# A minibinder against a chalcone isomerase domain-containing protein

The binder covers a mixed surface on a chalcone isomerase domain-containing protein from Alteromonadaceae. Strands and a loop present aliphatic and aromatic side chains, and nearby loops and a helix add charged ones. The starting design, a helical minibinder of 64 residues, meets this surface mainly through its first two helices. All structures and outcomes described here are computational predictions, not measurements.

Target sequence: MFKAMALASILLAFSSQAETQMQLVGNAKLQVLFWPIYTVSLHSPDGRYQQNRYPMELTIDYLRKIKRDKLLEATEDEWQRLGVCEQAPCEQWLAELSQLWPDLKKGDQLKLVAESANQGQFYLNGKLLGSLEDKLFSQHFLGIWLSEDSRFPKQQRKLIGAN

Starting binder sequence: SEMNAADKEEASKIIKLGVMVFAGDPKELKAHKAAFKQYLIDKGYSEGMIKEQQRLLDAEVAAS

This is the structural model for those sequences.
Amino acid sequence: MFKAMALASILLAFSSQAETQMQLVGNAKLQVLFWPIYTVSLHSPDGRYQQNRYPMELTIDYLRKIKRDKLLEATEDEWQRLGVCEQAPCEQWLAELSQLWPDLKKGDQLKLVAESANQGQFYLNGKLLGSLEDKLFSQHFLGIWLSEDSRFPKQQRKLIGAN
Amino acid sequence: SEMNAADKEEASKIIKLGVMVFAGDPKELKAHKAAFKQYLIDKGYSEGMIKEQQRLLDAEVAAS
């Protein structure tokens, strides 16, 4: 009379819900002639890119030193070329970025965690530098790499997983 | 010989990235200018076109 105990198989799905793991969408390497400059990677919750779908993480692993002022100048140039500065307060955003961004050294990793089209957080080597929240800030910053009008169309295709 | 639109766009990318990366270090900038000249030579552009592209690089450095 009466049953062998059924061992409840407790499936240990540890950590599946405690941590949202961002998955790689794609990556690309930027070179100037023979000099590698950085590797850039895009991550999203499902490893796929869809325009204006958040969150997204953009990670830049620098393979050379780059001065902060040159990062700011490059950002301004791309935003002007993309027409962003006609619709958004680029001078204000560049001033805020100048307060967040340091000079970068070889091996430094700069990451933007874009939680929405408007809000993003910058990390240097895993340490929070600060955040910026303004209408469409993250969308326009990511657009430097992810827009179809990106200056680097091969890198843009790799970043969004399109080859 | 002349550069077509795609060639000009590619050279412009090399110029802007090179200034971003190398303008803060005179030795690196000198090396980049030499490599850019060699790139243009390897592509087969005329001496006149090479000089014009070097002028554009110098102008970008001065503006940075």
């Amino acid at each position: 009379m009466f049953k062998a105990m059924a061992l409840a198989s407790i499936l240990l799905a540890f950590s599946s819900q405690a941590e949202t793991q961002m998955q790689l969408v794609g990556n690309a390497k930027l070179q100037v002639l023979f000099w590698p400059i950085y590797t850039v990677s895009l991550h999203s919750p499902d490893g796929r890119y869809q325009q204006n779908r958040y969150p997204m993480e953009l990670t830049i692993d620098y393979l050379r030193k780059i001065k902060r002022d040159k990062l700011l100048e490059a950002t301004e140039d791309e935003w002007q070329r993309l027409g962003v500065c006609e619709q958004a307060p680029c001078e204000q955003w560049l001033a805020e970025l100048s307060q967040l961004w340091p000079d970068l050294k070889k091996g430094d990793q700069l990451k933007l965690v874009a939680e929405s089209a408007n809000q993003g957080q910058f990390y240097l080597n895993g340490k929070l530098l600060g955040s910026l929240e303004d209408k469409l800030f993250s969308q326009h910053f990511l657009g430097i790499w992810l827009s179809e009008d990106s200056r680097f169309p091969k890198q843009q295709r790799k970043l969004i997983g399109a080859n | 010989s002349e550069m077509n639109a795609a060639d000009k766009e590619e050279a412009s990318k090399i110029i802007k990235l090179g200034v971003m990366v190398f303008a803060g270090d005179p030795k690196e900038l000198k090396a980049h200018k030499a490599a850019f000249k060699q790139y243009l030579i390897d592509k087969g552009y005329s001496e006149g076109m090479i000089k014009e592209q070097q002028r554009l690089l110098d102008a970008e450095v001065a503006a940075s």

Each variant is built on the working design, the best so far, and compared with it. Substitutions are always in the binder.

## Around the target's Trp35 and Val32

The first variant has glutamate in place of Phe22 and asparagine in place of Ser64, and our model estimates that the pair greatly diminishes binding. In the starting design, Phe22 rests against the target's Trp35 and Arg64, while Ser64 hydrogen-bonds to the target's Lys70. The variant cannot be placed reliably on the target. A carboxylate may be a poor partner for the tryptophan ring, but the two substitutions cannot be separated.

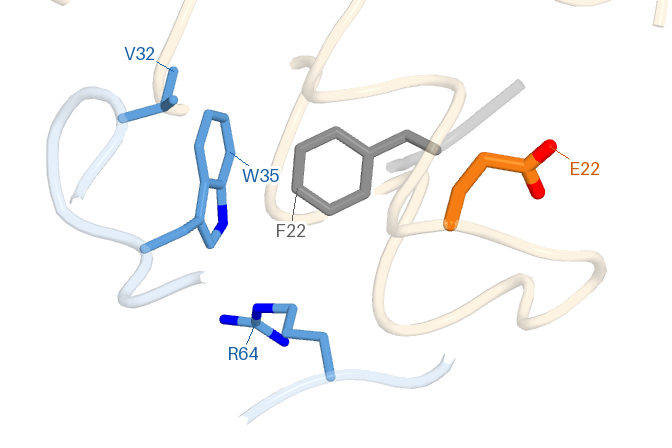
Glutamate in place of Phe22 near the target's Val32, Trp35 and Arg64, with the old side chain gray, the new one orange and target residues blue. Here and below, any dashes link polar atoms that lie close in one sampled model; the description keeps to bonds found in a majority of the models.

The change to alanine in place of His32 is predicted to hurt binding severely. The histidine, on helix 2, lies against the target's Trp35, and without it no dependable complex emerges. A methyl group probably leaves too much of the tryptophan uncovered.

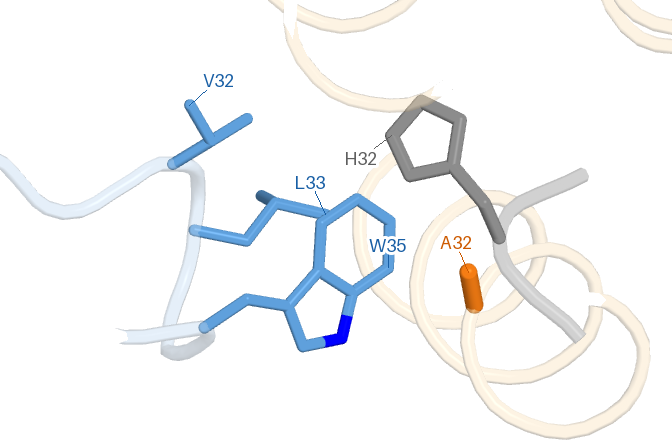
Alanine in place of His32, with the target's Val32, Leu33 and Trp35.

With arginine in place of Leu17, predicted binding falls sharply. This helix 1 leucine sits among the target's Leu30, Val32 and Phe152, all nonpolar. The variant's position on the target is uncertain, plausibly because a long, charged side chain is costly to bury there.

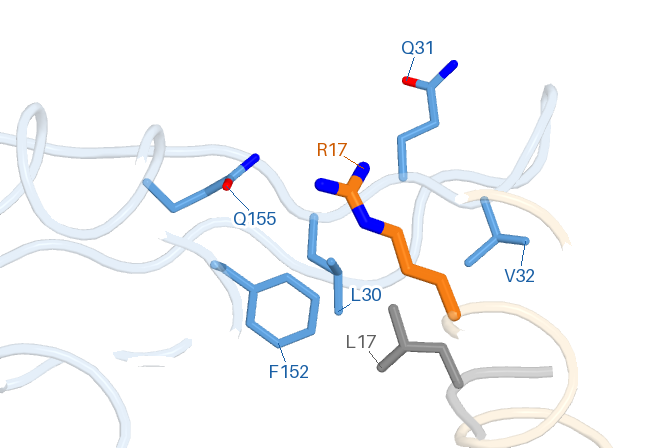
Arginine in place of Leu17, with the target's Leu30, Gln31, Val32, Phe152 and Gln155.

Our model estimates that leucine in place of Phe22 boosts binding. Leucine keeps the contact with the target's Trp35 and gives up the one with Arg64. Elsewhere, the binder's Ile14 reaches the target's Val32, its Ala35 reaches Phe34, and its Glu28 trades a salt bridge with Arg64 for a hydrogen bond to Trp35. The binder's Leu17 and Met20 lose touch with the target's Phe152 and Ala74, respectively. The smaller side chain may let the helices settle more closely on the strand surface. This variant becomes the working design.

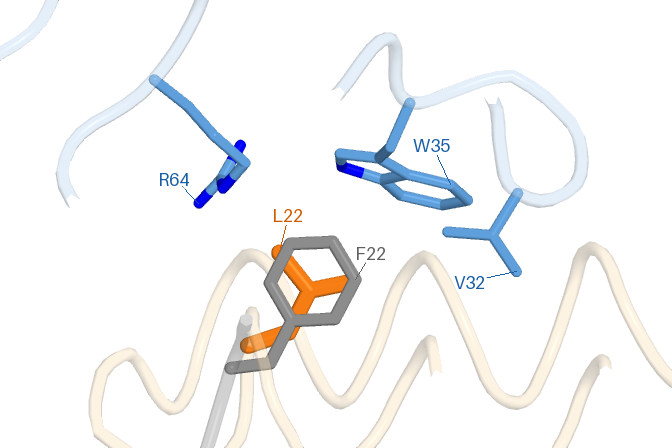
Leucine in place of Phe22, with the target's Val32, Trp35 and Arg64.

The change to alanine in place of Leu17, together with serine in place of Ala35, is expected to hurt binding badly. In the working design, Leu17 touches the target's Val32, and Ala35 touches its Phe34 and Trp35. The variant yields no trustworthy arrangement. One substitution removes nonpolar bulk and the other puts a hydroxyl beside aromatic rings, so either could be responsible.

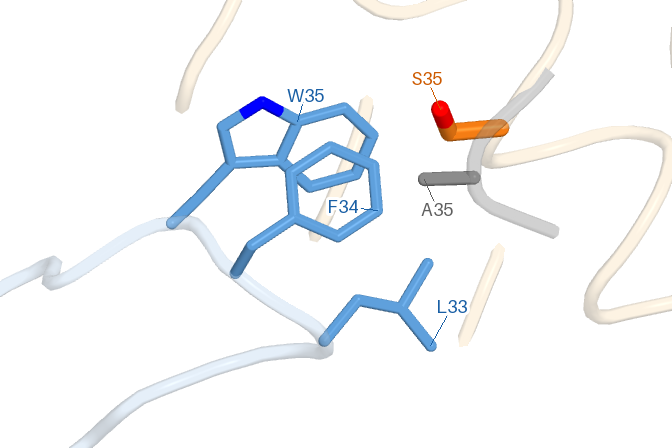
Serine in place of the binder's Ala35, with the target's Leu33, Phe34 and Trp35.

## Helix 1 along the target's Val32 and Leu33

Here alanine in place of Ile14 and asparagine in place of Tyr39 lower predicted binding by a large margin. Both new residues still touch the target's Leu33, but position 14 no longer reaches its Val32. The binder's Glu28 and Ala35 lose their contacts with the target's Trp35, while the starting design's contacts with Phe152, Ala74 and Arg64 return. Shrinking both side chains may leave Leu33 too thinly covered, although their separate effects are unknown.

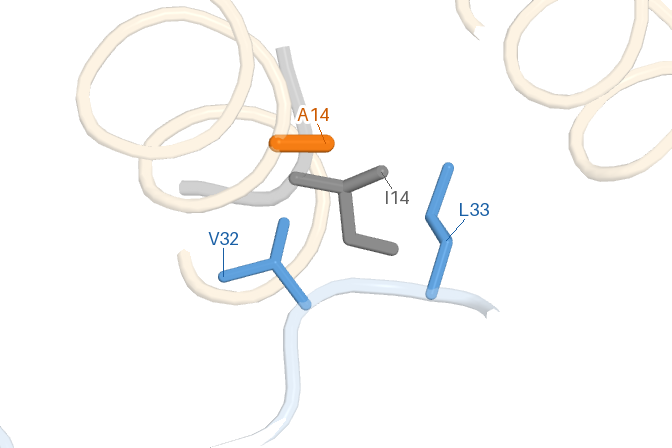
Alanine in place of Ile14, with the target's Val32 and Leu33.

Our model estimates that tryptophan in place of Gly18 strongly diminishes binding. The glycine only grazes the target's Val32, and the tryptophan variant has no well-defined placement. The slight contact evidently does not signal a cavity to fill: helix 1 probably passes too close to the target for a large ring.

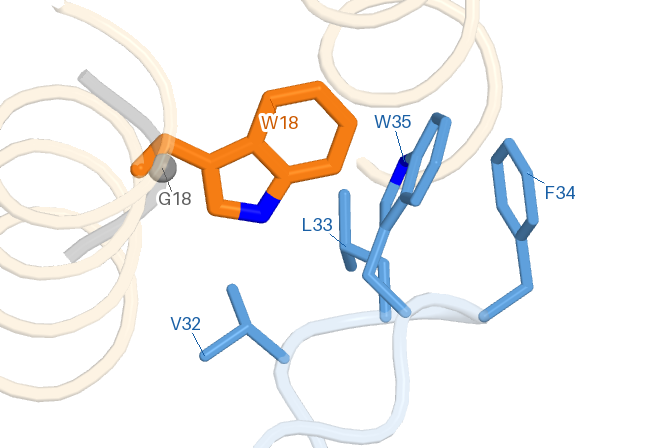
Tryptophan in place of Gly18, with the target's Val32, Leu33, Phe34 and Trp35.

## The edge near the target's Lys67, Lys70 and Asp77

The change to tyrosine in place of both Met20 and Phe36 is predicted to hurt binding. Met20 lies against the target's Lys70, whereas Tyr20 touches Ala74 and hydrogen-bonds to Asp77. Tyr36 makes fuller contact with the target's Leu33 than the phenylalanine does. The binder's Leu17 regains the target's Phe152, and Glu28 regains its salt bridge with Arg64. However, Glu28 now touches the target's Trp35 without a hydrogen bond, and the binder's Ala35 loses that ring. The added contacts apparently fail to offset the losses.

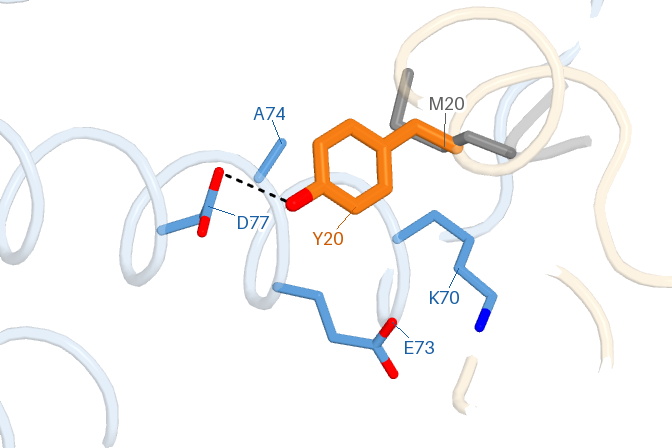
Tyrosine in place of Met20, with the target's Lys70, Glu73, Ala74 and Asp77.

Here aspartate in place of Gly24 keeps predicted binding about steady. The glycine, in the loop after helix 1, has no consistent contact with the target. Aspartate just brushes the target's Lys67, and the binder's Leu17 regains Phe152. The opposite charges may be too loosely associated to matter, and the substitution is not kept.

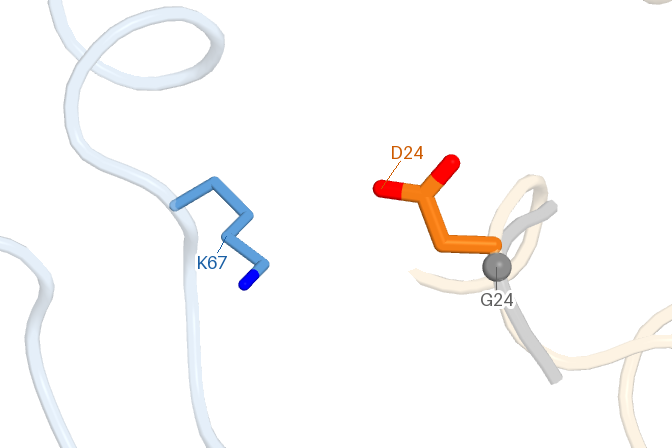
Aspartate in place of Gly24, with the target's Lys67.

## The target's Val32, Leu33 and Trp35

Our model estimates that lysine in place of Ile14, with isoleucine in place of Leu22, greatly diminishes binding. The lysine still touches the target's Val32 and Leu33, but brings a charge close to them. Ile22 loses the target's Trp35 and only skims Arg64. The binder's Glu28 and Ala35 also leave Trp35, as contacts with the target's Phe152, Ala74 and Arg64 return. Either the charge or isoleucine's branching near the backbone could disturb the fit.

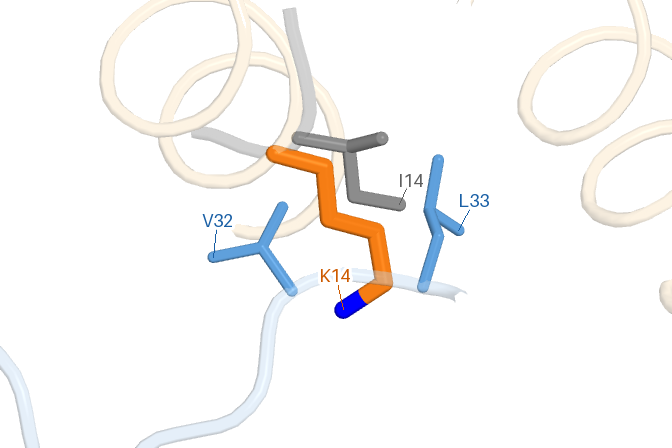
Lysine in place of Ile14, with the target's Val32 and Leu33.

The change to tyrosine in place of Ile14, made alone, is predicted to hurt binding severely. Isoleucine fits against the target's Val32 and Leu33, whereas tyrosine leaves the binding mode unresolved. The rigid ring is probably too large for this space.

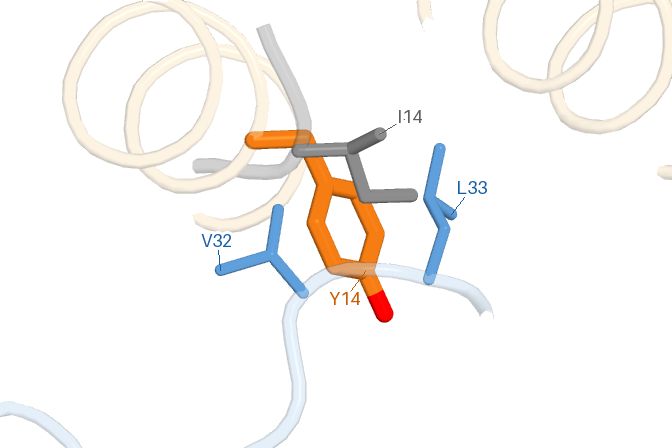
Tyrosine in place of Ile14, with the target's Val32 and Leu33.

When tyrosine in place of Ile14 is combined with histidine in place of Glu28, predicted binding again drops steeply. The working design's Glu28 hydrogen-bonds to the target's Trp35, but this variant gives no reliable complex to compare. Since tyrosine alone is already so damaging, the result says little about histidine except that it offers no rescue.

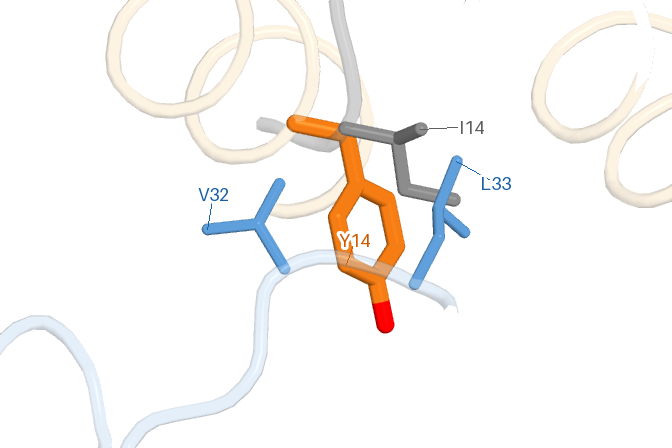
Tyrosine in place of Ile14 in the doubly substituted variant, with the target's Val32 and Leu33.

Our model estimates that phenylalanine in place of His32, with serine in place of Met49, boosts binding. The histidine touches the target's Leu33 and Trp35. Phenylalanine keeps both and adds the target's Val32, and the binder's Leu17 regains Phe152. Position 49, on helix 3, has no lasting target contact with either side chain. A larger, wholly nonpolar ring would suit this hydrophobic patch, though no variant isolates its contribution. Both substitutions enter the working design.

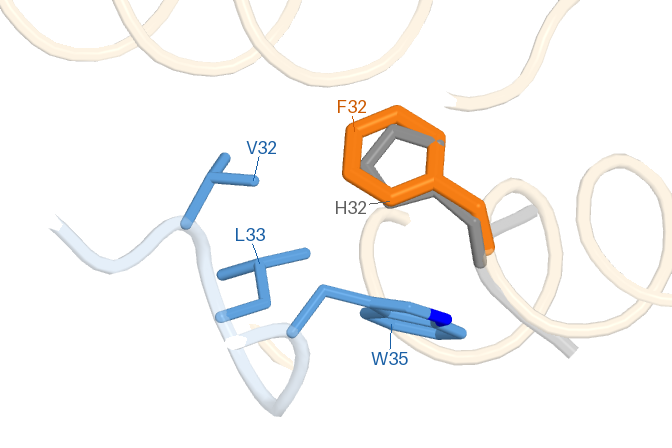
Phenylalanine in place of the binder's His32, with the target's Val32, Leu33 and Trp35.

The change to threonine in place of Ile14 is computed to be roughly neutral for binding. Threonine retains the target's Leu33 but loses Val32. Its compact, branched shape resembles isoleucine's, and the binder's Phe32 now also covers Val32, which may make that contact dispensable. The working design keeps isoleucine.

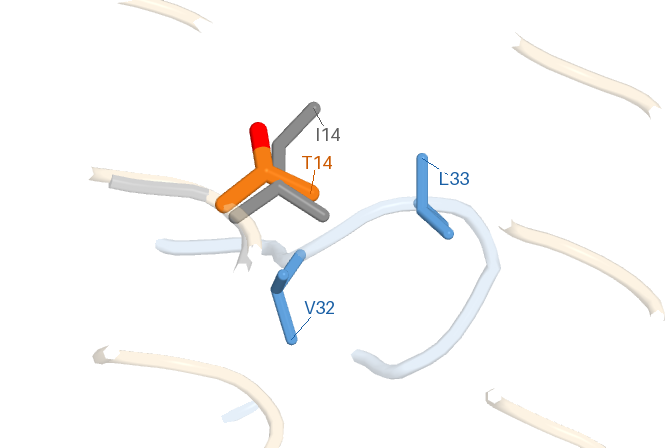
Threonine in place of Ile14, with the target's Val32 and Leu33.

## The loop facing the target's Lys67

Here aspartate in place of Gly24 and lysine in place of Ala34 raise predicted binding. Where glycine makes no regular contact, Asp24 forms a salt bridge with the target's Lys67. The binder's Val21 also gains a backbone hydrogen bond to the target's Arg64. Position 34 has no persistent target contact before or after. The salt bridge is a plausible contributor, but aspartate alone is neutral in the earlier design, so the gain may depend on Lys34 or on the substitutions adopted in between. Both are carried forward.

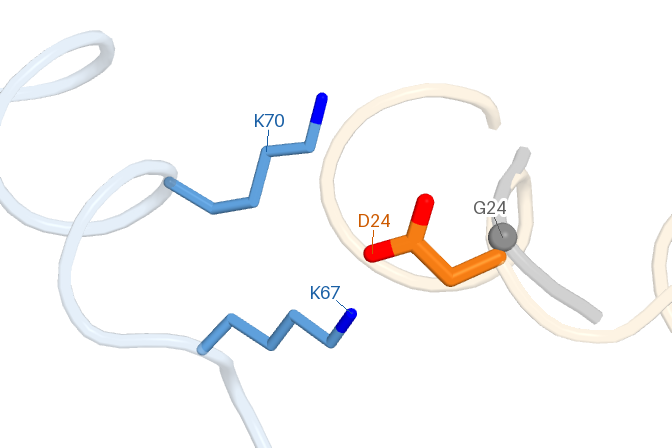
Aspartate in place of Gly24, with the target's Lys67 and Lys70.

## The strand surface and the target's Arg64

Our model estimates that histidine in place of Leu17, with leucine in place of Phe32, sharply diminishes binding. At this stage Leu17 contacts the target's Leu30, Val32 and Ile37, whereas histidine reaches only Phe152. The binder's Leu32 keeps the target's Trp35 but loses its Val32 and Leu33. A salt bridge gained between the binder's Lys16 and the target's Asp77 does not compensate. Both substitutions uncover nonpolar surface, which probably explains the loss.

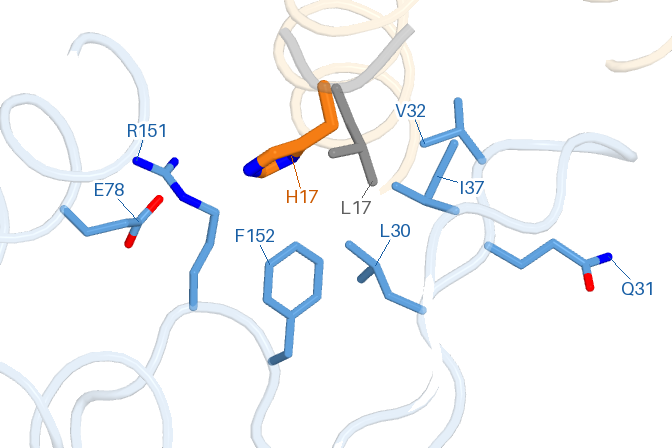
Histidine in place of Leu17, with the target's Leu30, Gln31, Val32, Ile37, Glu78, Arg151 and Phe152.

The change to methionine in place of Leu22 and isoleucine in place of Glu28 is predicted to hurt binding. Methionine maintains the contact with the target's Trp35. Glu28 forms a salt bridge with the target's Arg64 in the current working design, whereas isoleucine only grazes Arg64 and Trp35. The binder's Ala35 gains the target's Phe34, but Leu17 loses Ile37, Met20 loses Lys70, and Val21 loses its backbone hydrogen bond to Arg64. Weaker anchoring around the arginine is a reasonable explanation, though methionine may contribute.

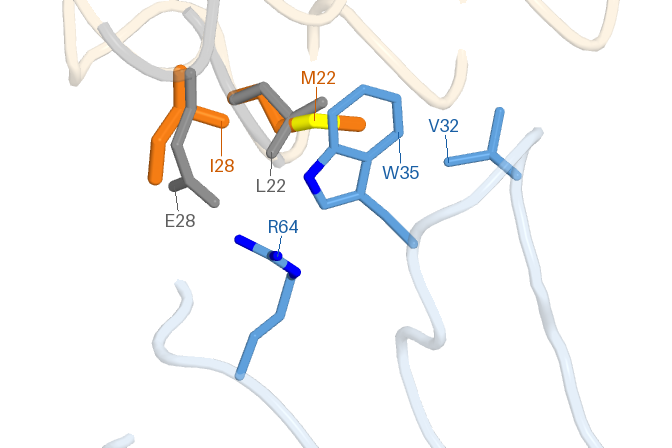
Methionine in place of Leu22 and isoleucine in place of Glu28, with the target's Val32, Trp35 and Arg64.

## What the predictions favor

The best design overall carries leucine in place of Phe22, aspartate in place of Gly24, phenylalanine in place of His32, lysine in place of Ala34 and serine in place of Met49. It is predicted to bind far better than the starting design, and its interface is modelled with confidence.

Final binder sequence: SEMNAADKEEASKIIKLGVMVLADDPKELKAFKKAFKQYLIDKGYSEGSIKEQQRLLDAEVAAS

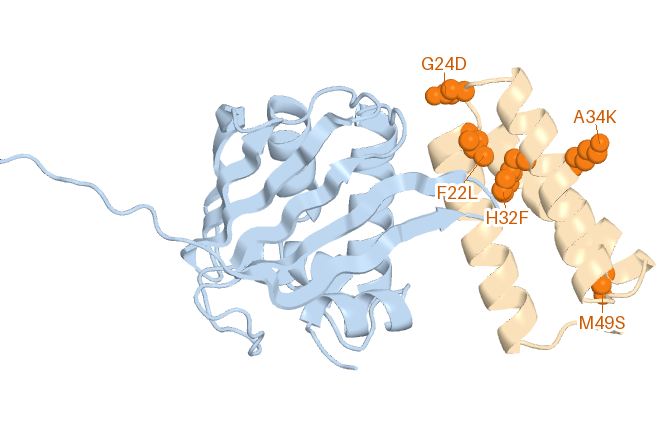
The final complex, with the target pale blue, the binder pale orange and side chains that differ from the start as orange spheres.

The predictions favor close nonpolar coverage of the target from Leu30 to Ile37. The binder's position 32 suits an aromatic ring that spans the target's Val32, Leu33 and Trp35. Leucine at binder position 22 and the small Ala31 and Ala35 also surround Trp35, while the binder's Tyr39 covers Leu33. Position 17 favors leucine against the target's Leu30, Val32 and Ile37. Position 14 accepts a compact, branched side chain, either isoleucine or threonine, and position 18 appears to need a small one.

Around this core, the favored design places acids opposite basic target residues, with Asp24 facing Lys67 and Glu28 facing Arg64. The binder's Val21 rests against the target's Ile37, Arg64 and Ile66, and its Met20 against Lys70 and Ala74. Its Lys13 hydrogen-bonds to the backbone of the target's Arg151.

The clearest substitutions to avoid in the binder are large rings at positions 14 and 18, arginine at 17 and alanine at 32. The paired variants suggest, less firmly, avoiding other charges in the nonpolar core and any loss of coverage on the target's Trp35. Extra hydrogen bonds or salt bridges at the edge are not predicted to make up for a poorer fit at the center.